A binder for this site has to satisfy two kinds of chemistry at once. Phenylalanine and leucine side chains offer nonpolar surface to cover, but they lie among arginines, acidic residues and loop backbone, which give up their water readily only to a suitable polar partner. The target is the molybdopterin synthase sulfur carrier subunit from Actinomyces, and the binder is a nanobody.

Target sequence: MIALTLRYFAGAAEAAGRQEERLEVPAGTAVAALREQLAGRSTQMATTISICSLLVNSRSVPADSLQPLSEGDAVDILPPFAGG

Starting nanobody: EVQLLESGGGLVQPGGSLRLSCAASGRSINLILMAWFRQAPGKERELVSEIYIGGYIYYADSVKGRFTISRDNSKNTLYLQMNSLKPEDTAVYYCNALSLEGGRLYEYWGQGTLVTVSS

Predicted complex (target, then binder):
């Protein structure tokens, strides 16, 4: 297991029910798998996560990335910006 | 680089009011989030209120109905109107901002302004 720190912003925090959480996942878990795990928590999370950007250690990562997460990684979950 | 400068802190009696300001300065500023945090002695820093670029606003339960966050986008200035102040509101208040540029998130913090609520 590896430990991650997740931060949720704006409507993502509302969907998650918290602004921050510590989450343990199996070593070698990819970003895409993390996104799927979060989406599986509830219908509201599934909807919200589908439109959020995920950043790992402050850098954008593609939604379908197979990049493995590492111990102590920080993940930021940002809803889309208006007027994109 | 963005610099944040807080002002408006001071000593006030319970029931009083203060207005905090945070001026954001620097080169081309594209702040997606601005927030107020506070830290009381011996406690962890906590989120007080935040405003997201799309207009979403959050307040901690302990300040709802008493504090109002606002942002002047033309000046990149964040405000916190604090009414009905209580001794429990005593803390250093910090301005926080996020920018997203080229796929990278940048986080900025001010130096803080002290608010003391005491008889």
């Amino acid at each position: 297991m590896i430990a991650l720190t997740l931060r949720y912003f704006a409507g993502a925090a509302e969907a998650a029910g918290r602004q921050e959480e510590r989450l343990e996942v199996p070593a070698g878990t990819a970003v895409a798998a993390l996104r799927e795990q979060l989406a599986g928590r509830s219908t509201q999370m599934a909807t919200t996560i589908s439109i959020c950007s995920l950043l790992v250690n402050s850098r954008s990562v593609p939604a379908d990335s197979l990049q493995p997460l590492s111990e102590g990684d920080a993940v930021d979950i940002l809803p889309p910006f208006a007027g994109g | 680089e963005v610099q944040l400068l807080e002002s408006g802190g001071g000593l006030v009696q319970p029931g009083g009011s203060l207005r905090l300001s945070c001026a954001a300065s620097g080169r081309s500023i594209n702040l997606i989030l601005m927030a107020w945090f506070r830290q009381a002695p011996g406690k962890e820093r906590e989120l007080v209120s935040e405003i997201y670029i799309g207009g979403y606003i959050y307040y901690a339960d302990s300040v709802k109905g008493r504090f109002t966050i606002s942002r002047d986008n033309s000046k990149n200035t964040l405000y916190l109107q604090m009414n009905s102040l209580k001794p429990e509101d005593t803390a250093v208040y910090y301005c926080n901002a996020l920018s997203l540029e080229g796929g990278r998130l940048y986080e900025y913090w001010g130096q803080g302004t002290l608010v003391t609520v005491s008889s």

All structures and binding effects described here are inferred by computation, not observed in experiments. Residues are numbered sequentially along each chain, without an antibody numbering scheme. Every mutation is in the binder, and each variant is built on and compared with the baseline, the best design so far.

## Variant 1: I32Q/Y56I

Ile32 in CDR1 rests against the target's Leu78 and Phe81, while Tyr56 in CDR2 lies on its Ala10. Against the target, I32Q/Y56I makes for a much worse predicted binder.

No reliable pose emerges. Glutamine may be too polar for the Leu78 and Phe81 surface, but the lost ring at 56 could also be responsible.

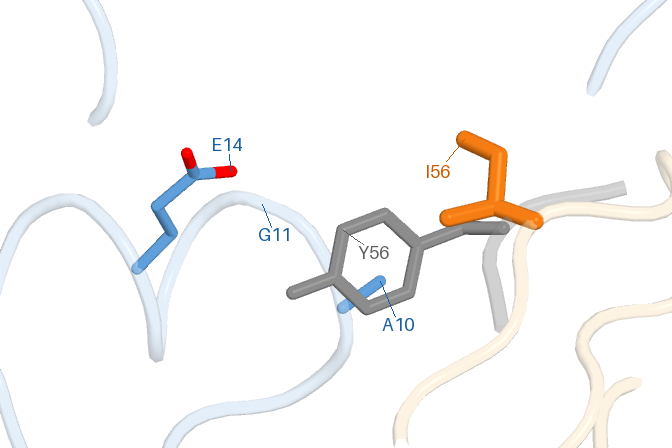
Y56I overlaid on the baseline pose near Ala10, Gly11 and Glu14, with the old side chain gray, the new one orange and target residues blue. Throughout, dashed lines are the polar contacts of just the one model drawn; the description keeps to bonds found in a majority of the models.

## Variant 2: I53D/Y56H

Both positions are in CDR2, where Ile53 touches the target's Phe81 and Tyr56 its Ala10. I53D/Y56H renders the binder more potent in the prediction and becomes the baseline.

Asp53 keeps the Phe81 contact and also reaches the target's Ala82. His56 stays on Ala10 and adds a hydrogen bond to Glu14 in a target helix. Histidine offers both a flat face and a donor for a carboxylate, which plausibly helps, though either mutation could account for the gain.

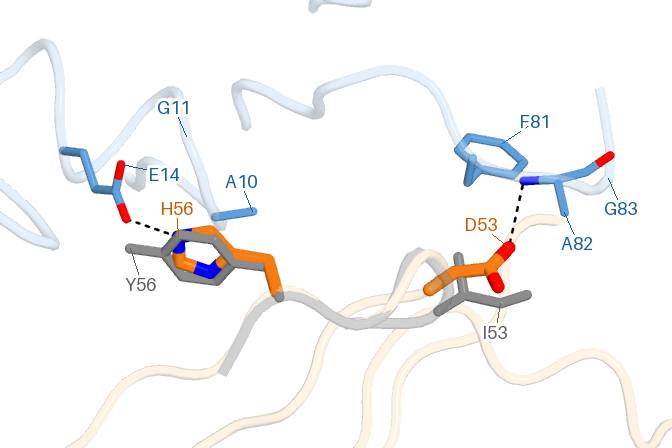
Y56H and I53D with target Ala10, Glu14, Phe81 and Ala82.

## Variant 3: Y52W/G103L

Tyr52 in CDR2 contacts the target's Phe9, Ala10, Pro79 and Phe81, and hydrogen-bonds to the Pro79 backbone. Gly103 in CDR3 uses its own backbone to hydrogen-bond with the target's Ser60. Set against the baseline, Y52W/G103L is predicted to bind far worse.

The complex cannot be modelled with confidence. Tryptophan is larger than tyrosine and lacks its hydroxyl, while leucine may crowd the close approach to Ser60.

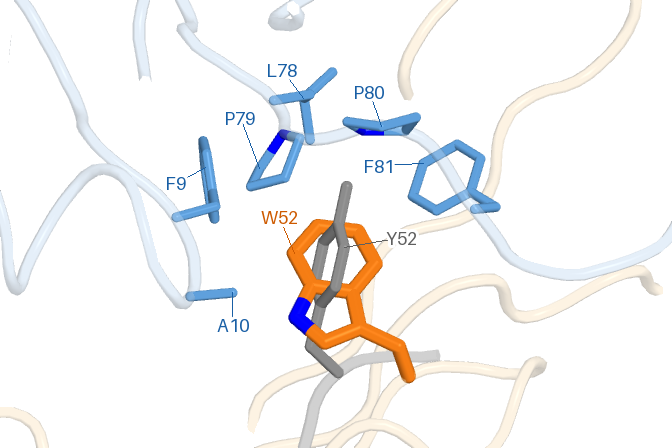
Y52W among target Phe9, Ala10, Pro79 and Phe81.

## Variant 4: Y52R/G103L

Arginine now replaces the Tyr52 ring that lies against target Phe9 and Pro79, and leucine again replaces Gly103 beside target Ser60. Predicted binding by Y52R/G103L trails the baseline by a wide margin.

Again the pose is uncertain. A flexible cation probably suits this largely nonpolar spot poorly, but since G103L is common to both variants, neither isolates position 52.

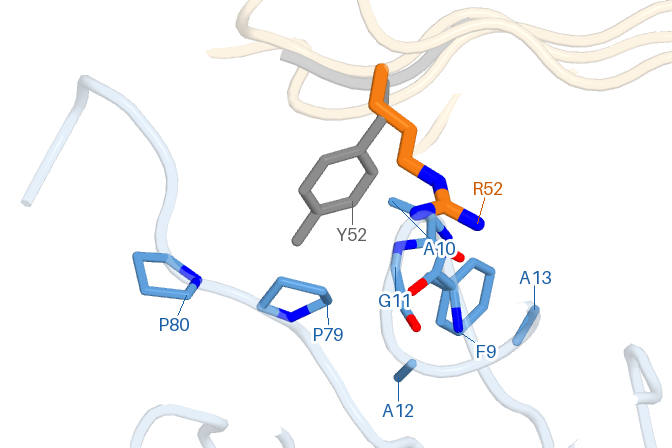
Y52R overlaid on the baseline pose near target Phe9, Ala10 and Pro79.

## Variant 5: L33D

Leu33 in CDR1 sits against Phe9, on a target strand. The L33D mutation severely compromises predicted affinity.

No dependable pose is found, and here a single mutation is responsible. The likely cost is that of stripping water from a carboxylate and placing it against a phenyl ring that cannot compensate its charge.

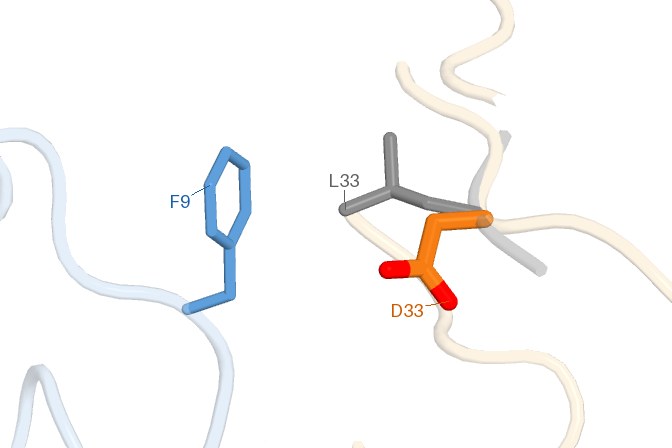
L33D overlaid on the baseline pose beside target Phe9.

## Variant 6: L33Q/Y58Q

Leu33 covers the target's Phe9, and Tyr58 in CDR2 leans on its Gln19. L33Q/Y58Q makes for a far poorer binder in the model.

The binder has no well-defined placement. The result fits a need for nonpolar surface against Phe9, but the simultaneous removal of the Tyr58 ring leaves the cause open.

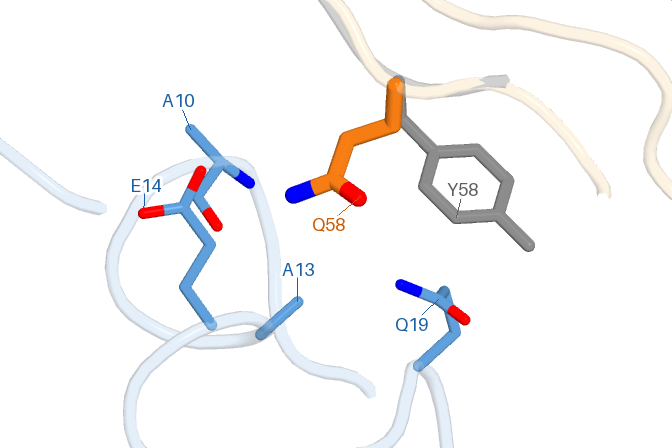
Y58Q overlaid on the baseline pose near target Ala10, Glu14 and Gln19.

## Variant 7: Y58D/R104Y

Tyr58 contacts the target's Gln19, while Arg104 in CDR3 lies against the target's Arg59, bringing two positive charges together. Y58D/R104Y is predicted to render the binder much less potent.

There is no trustworthy pose. Removing a repulsion should in principle help, so suspicion falls on the exchange of a ring for a small acid at 58, although this pair cannot settle the matter.

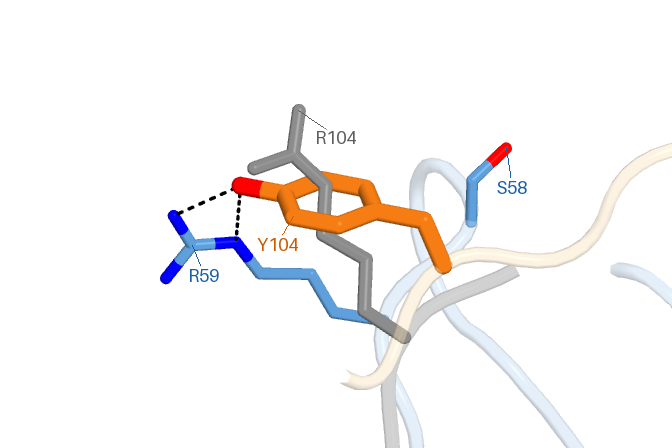
R104Y beside target Ser58 and Arg59.

## Variant 8: Y58T

Here the only mutation is at Tyr58, the neighbor of target Gln19. Compared with the baseline, the modelled binding of Y58T is far worse.

The pose is again unresolved. Threonine keeps a hydroxyl but loses the ring and its reach, suggesting that aromatic bulk matters. This position alone could therefore explain variants 6 and 7, though its modest contact hardly explains so large an effect.

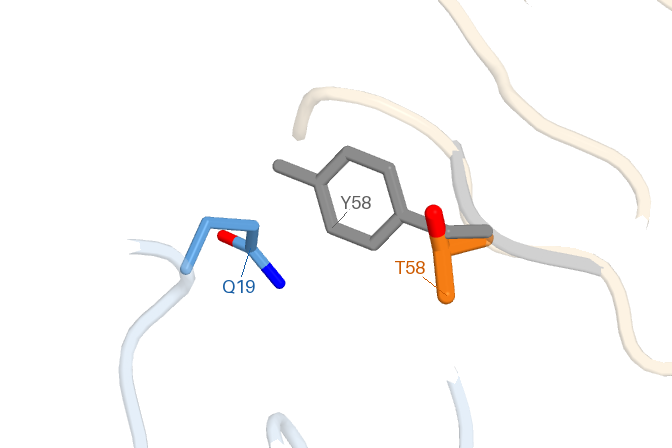
Y58T overlaid on the baseline pose beside target Gln19.

## Variant 9: E50N/R104F

Glu50 in CDR2 only grazes the target's Phe9 and Ala10, and Arg104 still faces its Arg59. Computed binding by E50N/R104F falls far short of the baseline.

No convincing pose results, and the earlier contacts do not show why. Glu50 may matter more than its light touch suggests, or phenylalanine may suit the polar surroundings of 104 poorly.

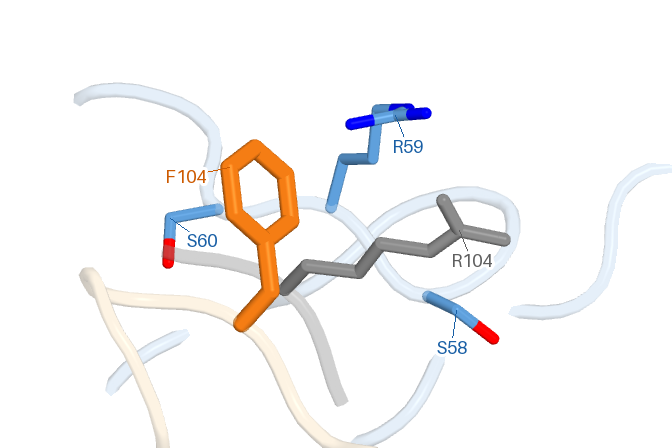
R104F overlaid on the baseline pose near target Ser58, Arg59 and Ser60.

## Variant 10: H56Y/G103D

His56 touches the target's Ala10 and hydrogen-bonds to its Glu14, while the Gly103 backbone pairs with its Ser60. H56Y/G103D leaves predicted affinity about the same, and the baseline stays.

Tyr56 contacts target Ala10 and Gly11 but forgoes the Glu14 bond, and Tyr58 loses touch with target Gln19. Asp103 keeps the backbone-to-backbone bond with Ser60 and forms a salt bridge with target Arg59. Gains and losses may cancel. Evidently position 103 can accept a side chain, and the Gln19 contact is not the whole role of Tyr58.

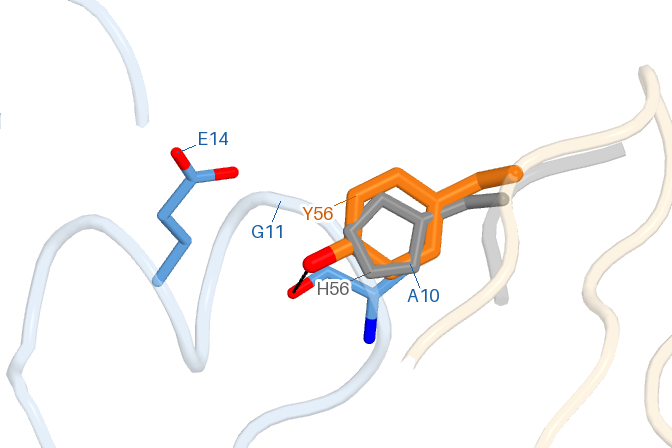
H56Y with target Ala10, Gly11 and Glu14.

## Variant 11: L33Y/R104Y

Leu33 rests on the target's Phe9, and Arg104 sits close to the like-charged Arg59 of the target. L33Y/R104Y makes for a better predicted binder and is carried forward.

Tyr33 keeps the Phe9 contact, now ring against ring. Tyr104 lies along target Ser58 and Arg59 without the repulsion, and an aromatic face is generally a good neighbor for arginine. Both are plausible gains, but they cannot be separated. The presence of R104Y here further implicates Y58D in variant 7.

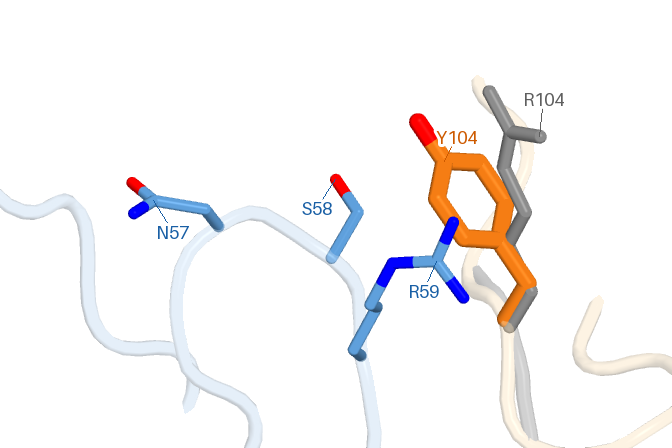
R104Y with target Asn57, Ser58 and Arg59.

## Variant 12: Y52I/Y58D

Tyr52 contacts the target's Phe9, Ala10 and Pro79, with a hydrogen bond to the Pro79 backbone, and Tyr58 touches its Gln19. Y52I/Y58D renders the binder far less potent in the calculation.

Ile52 touches target Pro79 and Phe81 but loses Phe9, Ala10 and the hydrogen bond. Asp58 lands near the target's Glu14, acid against acid, and His56 lets go of that glutamate. Glu50 gains packing and a hydrogen bond to the backbone of target Ala10, apparently too little to compensate.

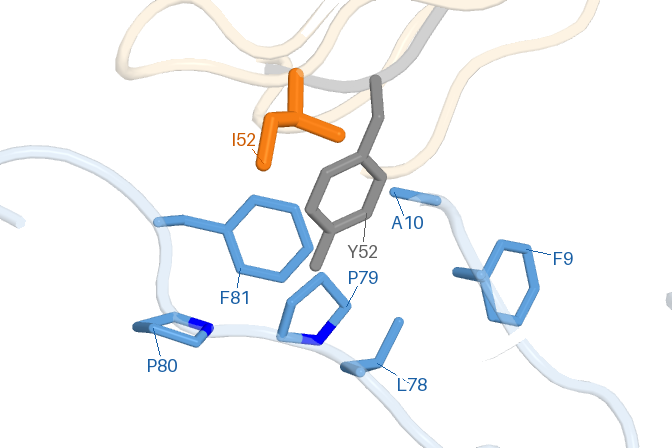
Y52I among target Phe9, Ala10, Pro79 and Phe81.

## Variant 13: D53N/L100G

Asp53 in CDR2 and Leu100 in CDR3 both touch the target's Phe81. Measured only by prediction against the baseline, D53N/L100G binds much worse.

The model yields no firm pose. Asparagine preserves the shape of aspartate, whereas glycine removes a whole nonpolar side chain and may loosen the loop. L100G is thus the likelier cause, though the lost charge at 53 could contribute.

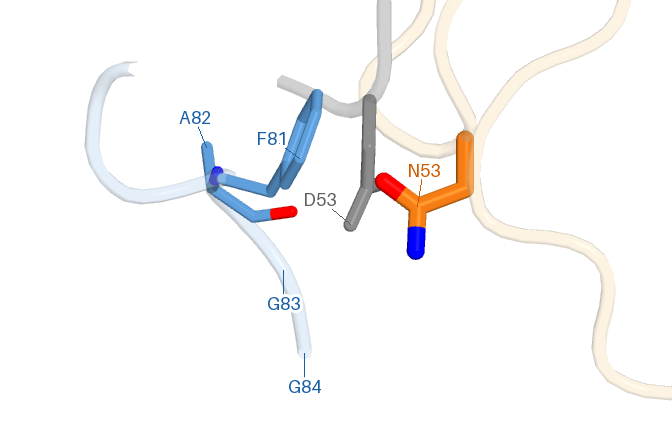
D53N near target Phe81, Ala82 and Gly83.

## Variant 14: H56K/L105N

His56 contacts the target's Ala10 and Glu14. Leu105 in CDR3 nestles against target Leu55, Ser58 and Asp76, and makes a backbone-to-backbone hydrogen bond with Ser58. Predicted binding by H56K/L105N lags far behind the baseline.

The placement becomes unreliable. Lysine could in principle pair with Glu14, but it lacks a ring to lay on Ala10, and asparagine is a polar substitute for leucine against Leu55. Either loss may be responsible.

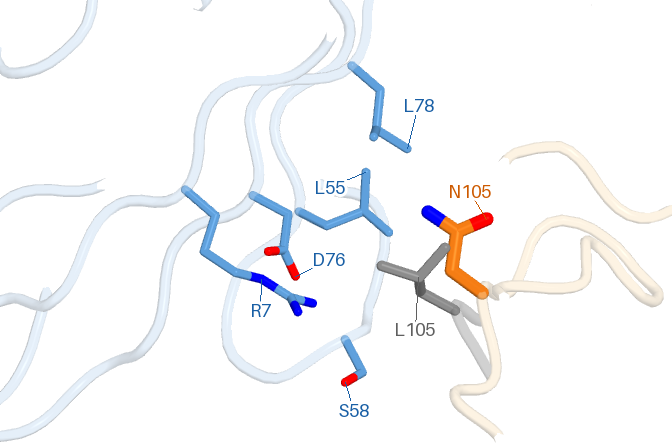
L105N overlaid on the baseline pose near target Leu55, Ser58 and Asp76.

## Variant 15: E107A

Glu107 in CDR3 forms a salt bridge with Arg7, on a target strand. The E107A mutation sharply reduces expected affinity.

No credible pose remains. Alanine offers neither charge nor a side-chain hydrogen bond, so the salt bridge probably helps anchor the loop.

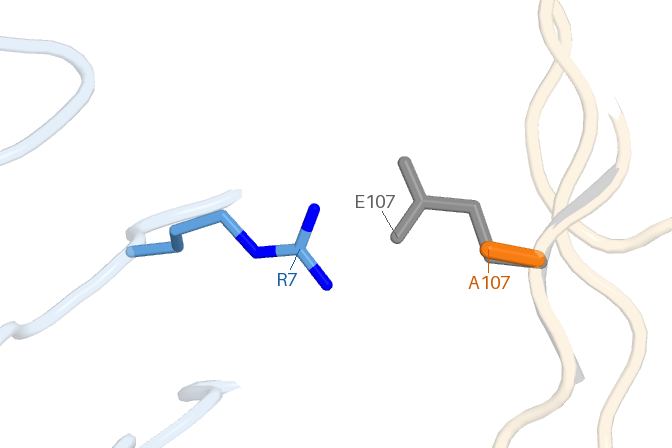
E107A overlaid on the baseline pose beside target Arg7.

## Variant 16: L100M

Leu100 lies against the target's Phe81. L100M makes for a better binder in the model and becomes the baseline.

Met100 keeps Phe81 and also reaches the target's Leu55. Its longer, unbranched chain probably lets it span the two nonpolar groups without introducing a charge.

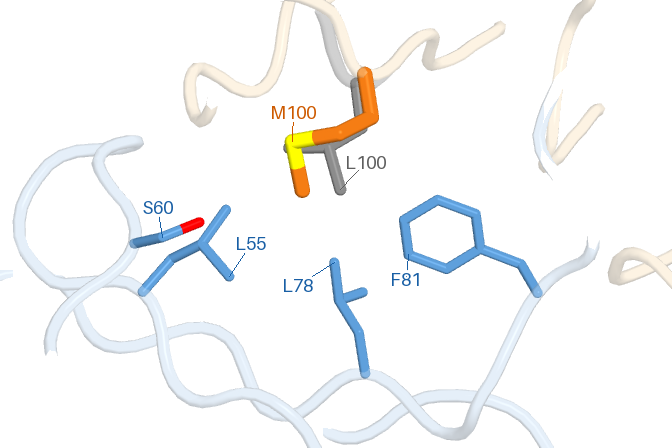
L100M among target Leu55, Ser60, Leu78 and Phe81.

## Variant 17: E107D

Glu107, the salt-bridge partner of target Arg7, is shortened by one methylene while keeping its charge. E107D is predicted to render the binder far less potent.

The pose can no longer be assigned confidently. Together with E107A, this suggests that the carboxylate must be both present and able to reach Arg7.

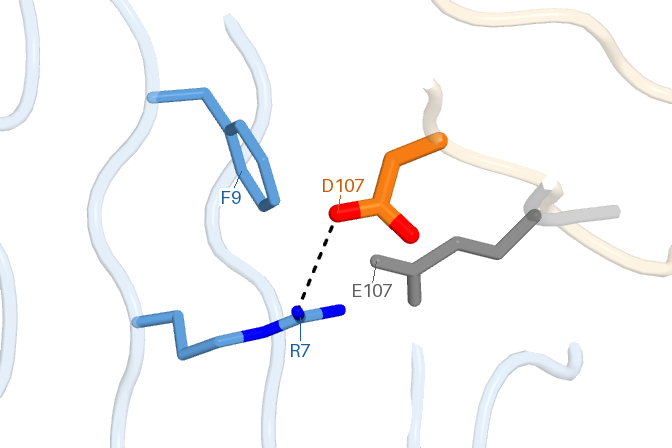
E107D overlaid on the baseline pose near target Arg7 and Phe9.

## What the site favors

The best design is variant 16, which carries L33Y/I53D/Y56H/L100M/R104Y. It is predicted to bind far better than the starting nanobody, with a confidently modelled interface.

Final nanobody: EVQLLESGGGLVQPGGSLRLSCAASGRSINLIYMAWFRQAPGKERELVSEIYDGGHIYYADSVKGRFTISRDNSKNTLYLQMNSLKPEDTAVYYCNALSMEGGYLYEYWGQGTLVTVSS

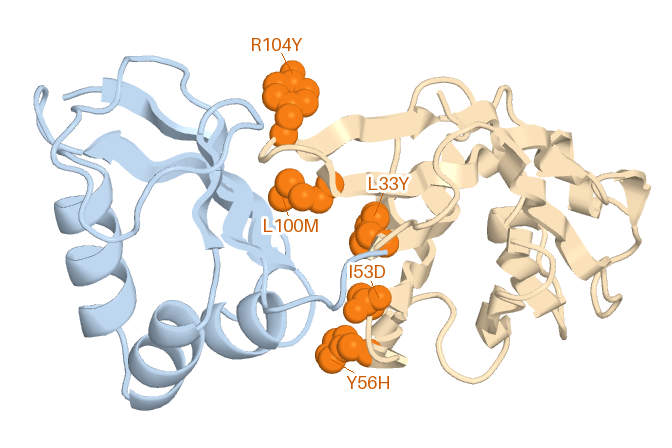
The final complex, with the target pale blue, the binder pale orange and side chains that differ from the start as orange spheres.

The predictions favor nonpolar or aromatic cover for the target's two phenylalanines. Binder Tyr33, Tyr52 and Leu98 meet Phe9, while Ile32 and Met100 meet Phe81. Met100 and Leu105 also cover the target's Leu55.

Around this core, the models favor well-placed polar partners. Binder Glu107 pairs with target Arg7, His56 with Glu14, and Tyr52 and Asp53 with the backbones of Pro79 and Ala82. The binder's backbone at 103 and 105 bonds to target Ser60 and Ser58, and a neutral tyrosine at 104 lies beside Arg59. Tyrosine is also favored at binder position 58, where every variant with a replacement fares badly.

The clearest predicted liabilities, each shown by a single mutation, are an acid at 33, threonine at 58, and a shortened or missing acid at 107. Evidence from paired mutations also cautions against replacing Tyr52, putting leucine at 103, removing the side chain at 100, or making 32 or 105 polar.